The target is L-rhamnose mutarotase from Streptomyces, possibly a single domain of it: MRDFAFTLPIPDERVQELRDLLTEVRRPERISGLARRARHAGYHRERMFVQTGESGSFLIVYLEFDEDTDPLEFQKRLMSYQDEWTAWWDPQYTSFFQGDLAPHAELLFAWDHDE

The starting design is a minibinder of 94 residues: SRGWLRDALRNTLSVIKRQAEQKRAAGRTTKAEDNERLAEDFADLMEEVMDLYDRGEYEEAIAALEDFLDENPGASLLIKMLTWRAIGIVRLAQ

Backbone model:
């Protein structure tokens, strides 16, 4: 399975803090750390969205795994990879987790136009 | 530098303590109570790991973390992730 997705509820008052964190990670001196971890963990595409509405705010994360990545081992590979970048990132990112993590999203449909 | 590695281990402990405080405010189910008990056990484990780390006993620290995972296959994903993170940090110090 190449596609992995999950959602997290985010406190409305912390959404701007999340935006600021993601803006910082895009800076040239920061983004290379994400790329190194992604290569080790076995994914090559990531999309992160925030959805805000009357029912609250939600972070939506999509990952595309490399062809040979084992989804059952992904979390272990990701978290076992530690360096100075992850020491900066992990405390801030995990501070948004307000309970049991990320229910697995079931992929129901995938289709590519240009195949 | 080993200084930031030790800080990273302490941050792991801080994450689980913060989570426990939030859950106390939110009320409990039986599943949540089991996970809270494991979170307390994990916090105790992390104190031991930090002590082993401070003494340079890295193999012993990793073994304690791996034993915790083996003994608790039903642990929450968060606890498993924090345990794998701690193993990674200690391995980097070796």
């Amino acid at each position: 399975m190449r596609d992995f997705a999950f959602t997290l509820p985010i406190p409305d008052e912390r959404v701007q803090e999340l935006r600021d964190l993601l803006t910082e990670v895009r800076r040239p001196e920061r983004i290379s750390g994400l790329a190194r971890r992604a290569r080790h963990a076995g994914y090559h595409r990531e999309r992160m969205f925030v959805q805000t509405g009357e029912s609250g705010s939600f972070l939506i994360v999509y990952l595309e795994f490399d062809e040979d990545t084992d989804p059952l081992e992904f979390q272990k590979r990701l978290m076992s990879y530690q360096d100075e970048w992850t020491a900066w990132w992990d405390p801030q990112y995990t501070s948004f987790f307000q309970g049991d993590l990320a229910p697995h999203a079931e992929l129901l449909f995938a289709w590519d136009h240009d195949e | 530098s080993r200084g930031w590695l030790r800080d990273a281990l302490r941050n792991t402990l801080s994450v689980i303590k913060r989570q426990a405080e939030q859950k106390r405010a939110a009320g409990r189910t039986t599943k949540a109570e089991d996970n809270e008990r494991l979170a307390e056990d994990f916090a105790d484990l992390m104190e031991e790991v930090m002590d082993l780390y401070d003494r340079g006993e890295y193999e012993e620290a990793i073994a304690a973390l791996e034993d915790f995972l083996d003994e608790n296959p039903g642990a929450s994903l968060l606890i498993k992730m924090l345990t794998w993170r701690a193993i990674g940090i200690v391995r980097l110090a070796q």

The site is a stretch of helices and loops between target residues L72 and A102, and the binder meets it with two helices. On binder helix 1, W4 rests against target D83, E84 and A87, N11 against target P91, and Q19 and K23 reach the target loop at G99 and D100. On binder helix 4, L78, M81, W84, R85 and I89 face target Q75, K76, M79, Q82, D90 and L101.

All structures and changes in binding here are computed, not measured. Each design is made by mutating the best binder so far, called the parent.

Is binding preserved with W to Q at position 84? No, it is predicted to fall, and the parent stays. This helix 4 tryptophan lies across target Q75, K76 and M79. With glutamine, the binder cannot be placed reliably, which suggests that the broad ring helps seat the helix.

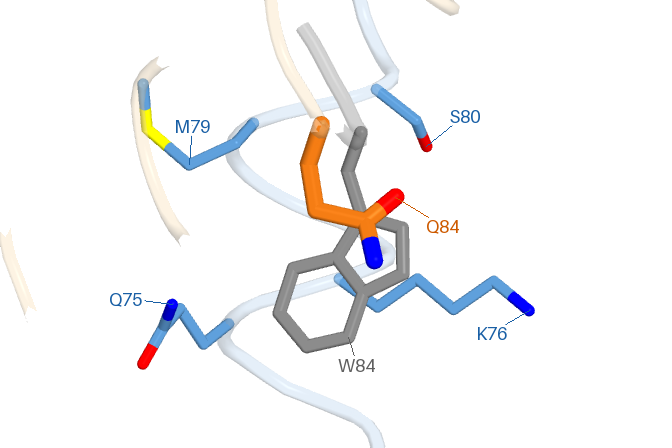
W to Q at position 84, with the old side chain gray, the new one orange, and target Q75, K76, M79 and S80 blue. Each close-up shows one of several predicted models, with close polar atoms joined by dashes; only those that persist from model to model count as bonds in the text.

Is it fair to say that L to A at position 78 outperforms the parent? No, predicted binding is on par, and the mutation is not kept. Alanine gives up leucine's contact with target L101. Farther along helix 4, R85 loses packing against target Q82 and D90, while binder L92 picks up target D83. The leucine contact appears dispensable here.

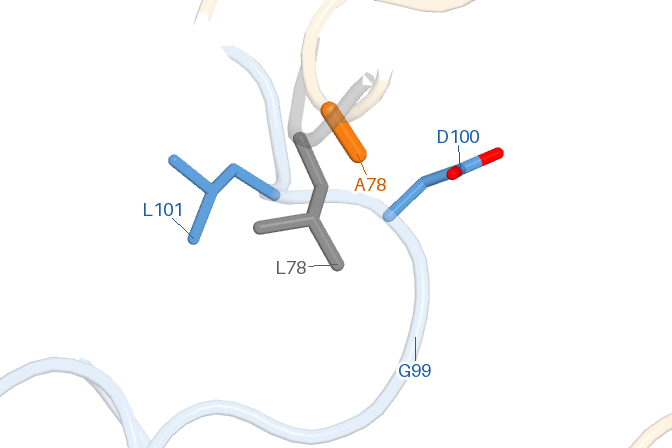
L to A at position 78, beside target G99, D100 and L101.

Is Q to E at position 19 worth making? Not for binding, as little change is expected, so glutamine stays. On helix 1, either side chain hydrogen bonds to the backbone of target G99. Glutamate loses the packing against that glycine and brings a negative charge near target D100, apparently at little net cost.

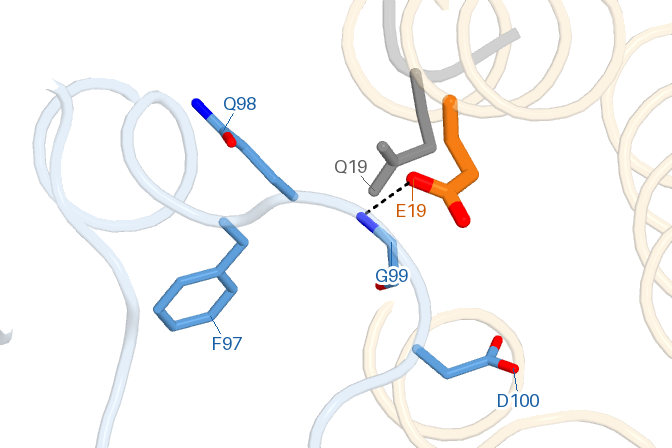
Q to E at position 19, beside target F97, Q98, G99 and D100.

What happens to binding with L to Y at position 78 and R to W at position 85? It is predicted to drop sharply, and neither mutation is kept. In the parent, L78 touches target L101, while R85 lies against target M79 and Q82 and forms a salt bridge with target D90. The new design has no dependable placement. Lost charge or added bulk could be responsible, and the two mutations cannot be separated.

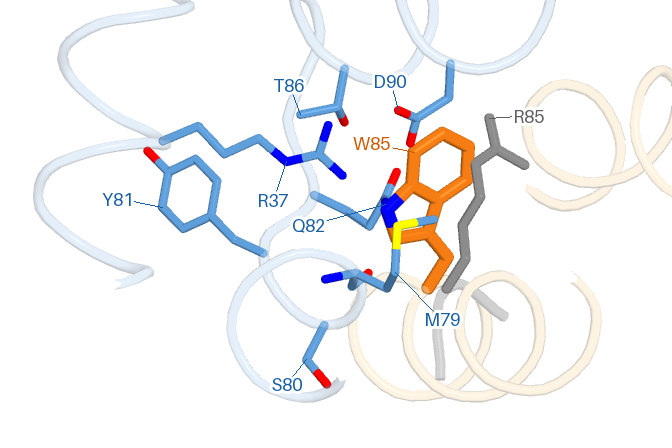
R to W at position 85, overlaid on the parent's pose near target M79, Q82 and D90.

Does binding hold up with L to Y at position 77? Yes, it is essentially preserved in the prediction, and the parent stays. Leucine, on helix 4, only grazes target Q75 and L101. Tyrosine settles against both and adds a backbone hydrogen bond with Q75, but binder W84 loses its contact with that glutamine. The gain and loss may cancel.

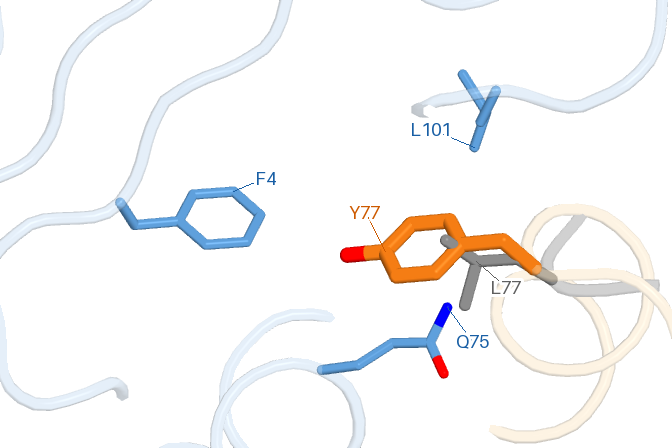
L to Y at position 77, beside target F4, Q75 and L101.

Does R to E at position 85 outperform the parent? No, it is predicted to bind far less well and is set aside. Arginine pairs its positive charge with target D90 and leans on target M79 and Q82. With glutamate no reliable complex emerges, plausibly because an attraction to the aspartate becomes a repulsion.

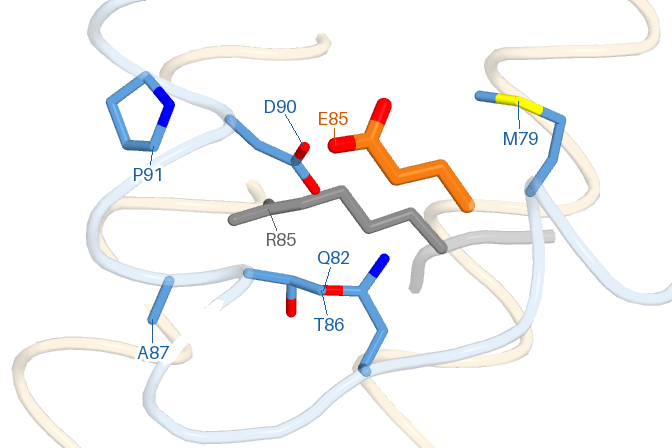
R to E at position 85, with target M79, Q82 and D90 among its neighbors.

Is L to A at position 92 worth a try? Probably, yes. A gain in binding is predicted, and this design becomes the parent. Near the end of helix 4, leucine brushes target Q82 and D83, whereas alanine brushes only Q82. Binder R85 also loses its packing against target D90. These contacts do not explain the gain.

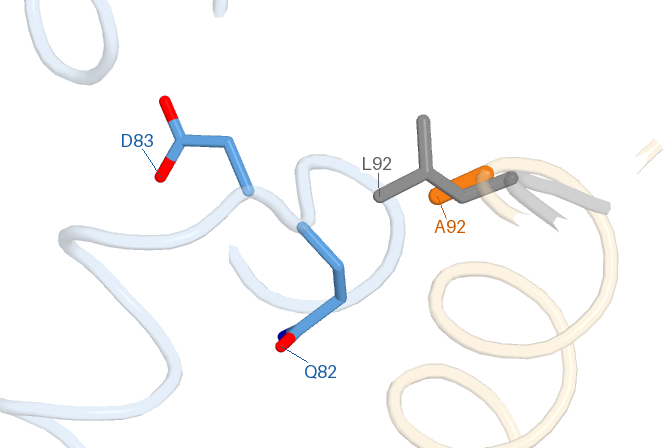
L to A at position 92, beside target Q82 and D83.

What does R to K at position 18 do to binding? Predicted binding stays put, and arginine is retained. In this parent the helix 1 arginine only skims target T94 and S95, and lysine makes no lasting contact. The swap keeps the charge and seems to have little to disturb.

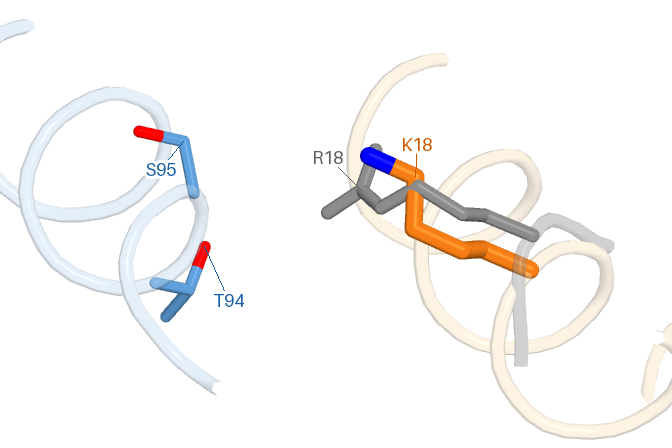
R to K at position 18, near target T94 and S95.

Is binding preserved with M to G at position 81 and G to N at position 88? No, a large loss is predicted, and both are discarded. On helix 4, M81 nestles among target Q75, M79 and L101, while G88 is just within reach of target S80 and Q82. The mutated binder finds no convincing position. Glycine may leave a hollow and loosen the helix, or asparagine may crowd the target, but neither is tested alone.

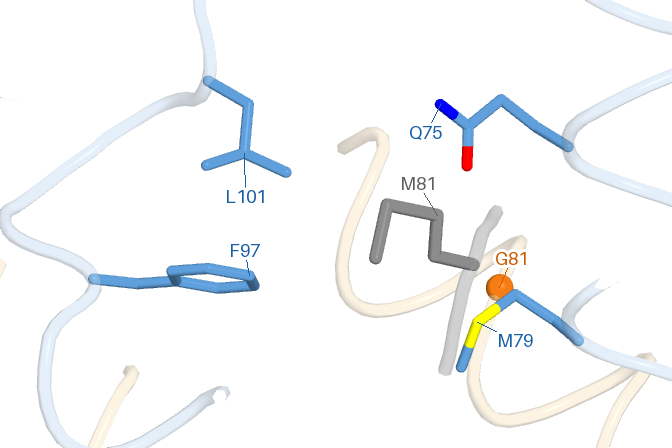
M to G at position 81, overlaid on the parent's pose near target Q75, M79, F97 and L101.

Would R to L at position 85 beat the parent? No, its predicted binding falls far short, so arginine stays. In this parent R85 lies against target M79 and Q82, and with leucine the binder's placement is uncertain. A shorter, purely hydrophobic side chain seems unable to stand in for arginine's reach and charge.

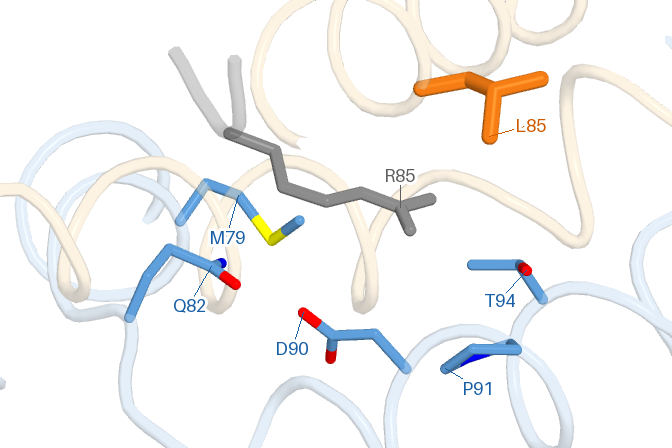
R to L at position 85, overlaid on the parent's pose near target M79, Q82 and D90.

Is it worth combining R to E at position 10 with A to G at position 93? Probably, since binding is predicted to improve, and both mutations pass into the new parent. Position 10 on helix 1 and position 93 on helix 4 make no stable target contact before or after. Elsewhere, binder W4 gains a hydrogen bond to target E84, and binder R85 loses contact with target Q82. The benefit may be indirect, and it cannot be assigned to either mutation.

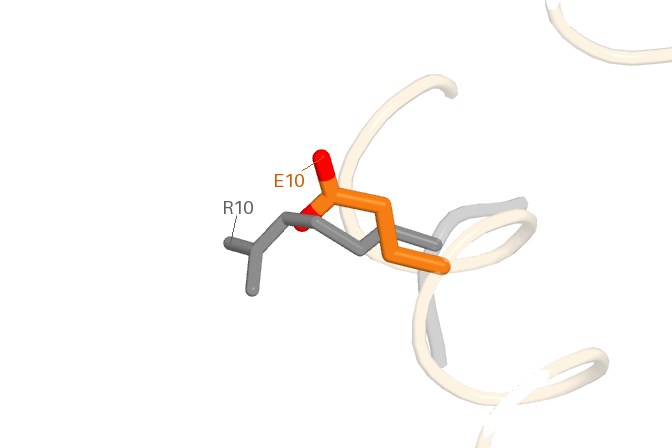
R to E at position 10, with no target residue close enough to be drawn.

How does binding respond to R to A at position 85? It is predicted to go down steeply, and the parent stands. Alanine still touches target M79 but cannot make arginine's salt bridge to target D90. Binder W4 gains contact with target Q82 but loses its bond to target E84, while binder R18 and L78 let go of target F97 and L101, respectively. Removing the arginine appears to unsettle both helices.

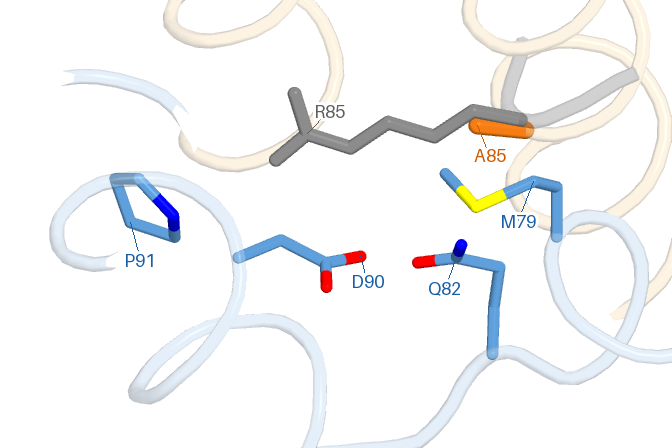
R to A at position 85, beside target M79, Q82, D90 and P91.

Is binding maintained with Q to F at position 19 and R to I at position 85? No, it is greatly reduced in the prediction, and neither is carried forward. Phenylalanine touches target Q98, replacing glutamine's contact with target G99 and its hydrogen bond, in this parent, to target D100. Isoleucine meets target M79 and D90 without a salt bridge. Binder M81, L82 and W84 gain packing, but binder R18 loses its bonds to the target backbone and binder L78 leaves target L101. The added packing apparently fails to repay these losses, though each mutation's share is unknown.

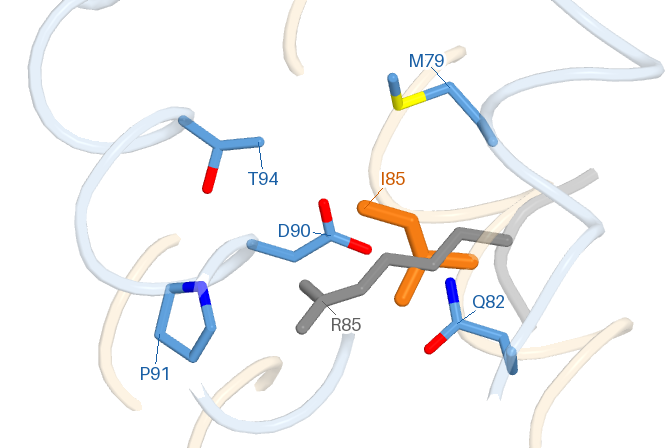
R to I at position 85, beside target M79, Q82, D90, P91 and T94.

Can K to F at position 80 be said to outperform the parent? No, it underperforms by a wide margin in predicted binding, and lysine stays. This helix 4 lysine has no persistent contact with the target, yet with phenylalanine the complex cannot be modelled with confidence. The contacts offer no explanation.

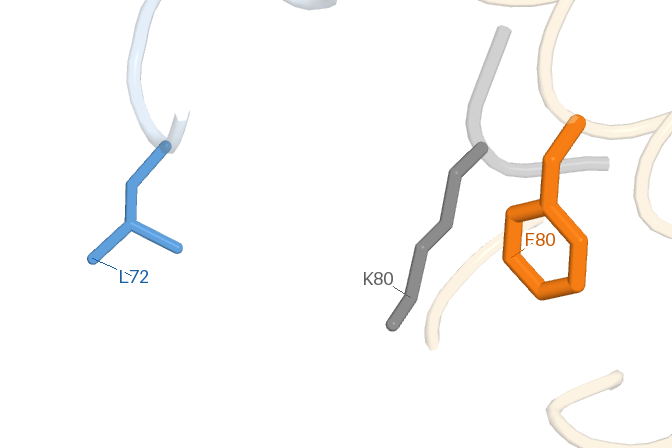
K to F at position 80, near target L72.

Is there anything to gain from Q to T at position 19? Probably, yes. Stronger binding is predicted, and this design is the new parent. Threonine gives up the hydrogen bond to target D100, keeps contact with target G99 and adds target F97. Binder K23 also comes to rest against G99. The short, branched side chain, with its methyl group, may fit more snugly against this loop.

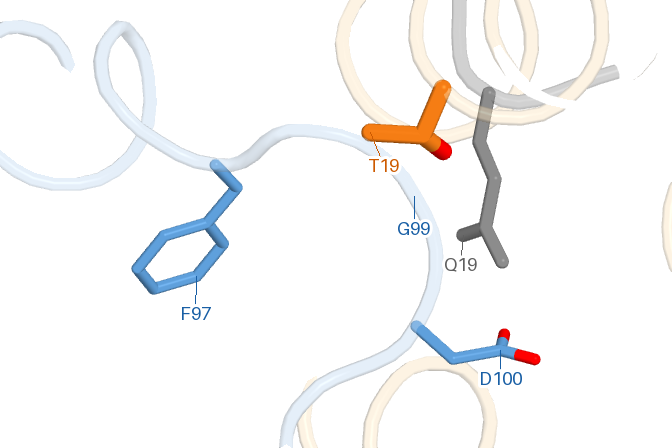
Q to T at position 19, beside target F97, G99 and D100.

What happens with R to Q at position 85 and I to T at position 89? Binding is expected to fall a long way, so the parent is unchanged. Glutamine keeps target M79 but turns the salt bridge with target D90 into a hydrogen bond. One turn along helix 4, threonine hydrogen bonds to target Q82, where isoleucine packs in the parent. Binder V15, R18 and T19 lose packing against target T94, S95 and F97, respectively. Taken together, the new hydrogen bonds seem a poor trade.

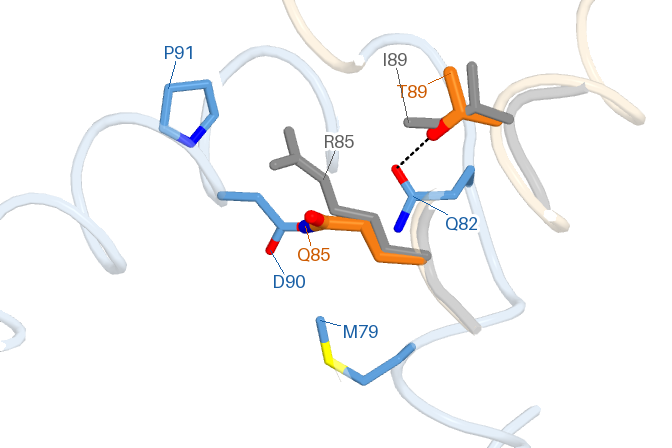
R to Q at position 85 and I to T at position 89, beside target M79, Q82, D90 and P91.

Is binding preserved with R to M at position 85? No, a large reduction is predicted, and the mutation is dropped. Methionine is long and flexible enough to touch target M79 and D90, but it is uncharged. Binder L77 gains target L101, while binder V15, R18 and T19 again lose packing. This suggests that arginine's charged tip matters beyond its ability to fill space.

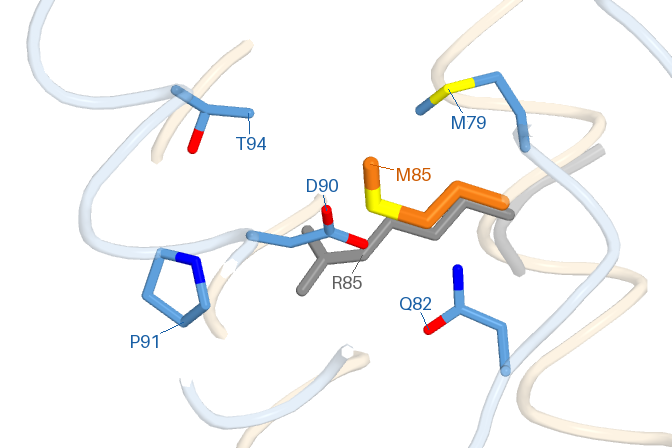
R to M at position 85, beside target M79, Q82, D90, P91 and T94.

Does R to I at position 18 do better than the parent? No, predicted binding is weaker, and arginine remains. In this parent R18 hydrogen bonds to the backbone of target T94 and F97 and lies against target S95. Isoleucine's side chain cannot donate such bonds and makes no lasting contact, and binder V15, T19 and L78 lose packing too. Lysine may be tolerated in the earlier design because it is also long and positive, or because that parent hardly uses the position.

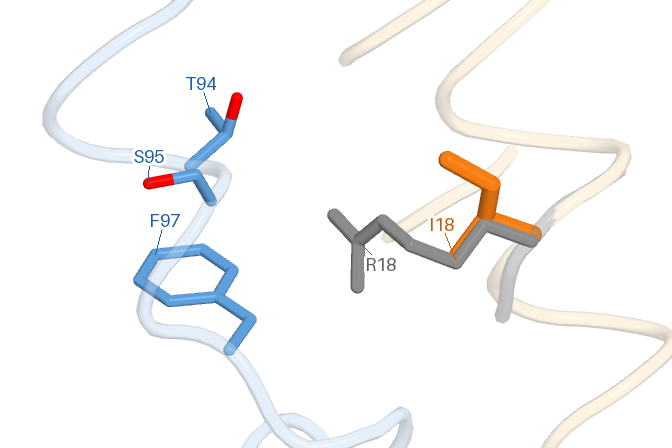
R to I at position 18, beside target T94, S95 and F97.

Is W to N at position 4, together with R to Q at position 85, worth making? Probably not, as binding is predicted to fall sharply, and neither is kept. Tryptophan covers target D83, E84 and A87, whereas asparagine scarcely reaches A87. Glutamine again offers target D90 a hydrogen bond in place of a salt bridge, and binder R18, T19 and K23 lose packing. Either mutation could contribute to the loss.

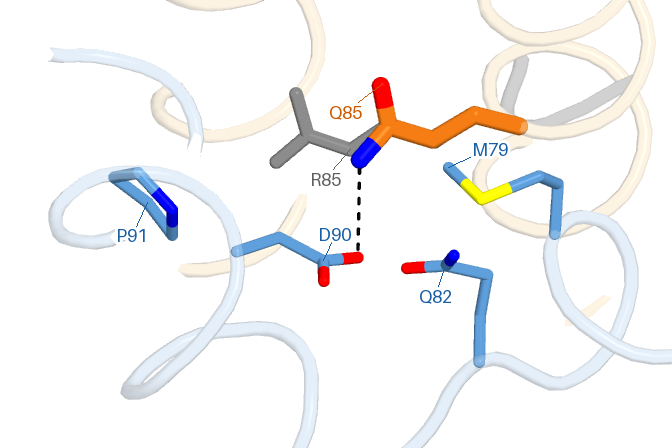
R to Q at position 85, beside target M79, Q82, D90 and P91.

The best design overall carries R to E at position 10, Q to T at position 19, L to A at position 92 and A to G at position 93. It is predicted to bind far better than the start, and its interface is modelled with confidence.

Its sequence is: SRGWLRDALENTLSVIKRTAEQKRAAGRTTKAEDNERLAEDFADLMEEVMDLYDRGEYEEAIAALEDFLDENPGASLLIKMLTWRAIGIVRAGQ

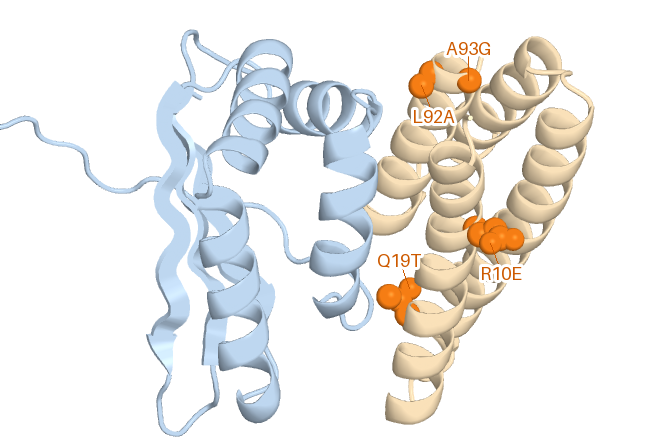
The whole final complex, with the target pale blue, the binder pale orange and the side chains that differ from the start as orange spheres.

Against this target, the predictions most clearly favor arginine at binder position 85, where it can lie along target M79 and pair with target D90. Every design that replaces it fares far worse, including those with glutamate, leucine, alanine or methionine as the only mutation. Around it, they favor tryptophan at position 84, against target L72, Q75 and K76. Binder M81 and I89 add hydrophobic packing on the same helix, as W4 does on helix 1, although these three are changed only alongside other mutations. Positions 77 and 78 appear more forgiving.

On helix 1, the predictions favor threonine at position 19, against target F97 and G99, and arginine at position 18, where it can donate hydrogen bonds to the target backbone. Binder K23, which is never varied, supplies a positive partner for target D100. Away from the main contacts, they favor alanine at position 92 and the pairing of glutamate at 10 with glycine at 93, for reasons the contacts leave unclear. The changes to avoid, as modelled, are replacing the arginine that faces target D90, trading the large packing side chains at 4, 81, 84 and 89 for small or polar ones, and putting isoleucine at 18 or phenylalanine at 80.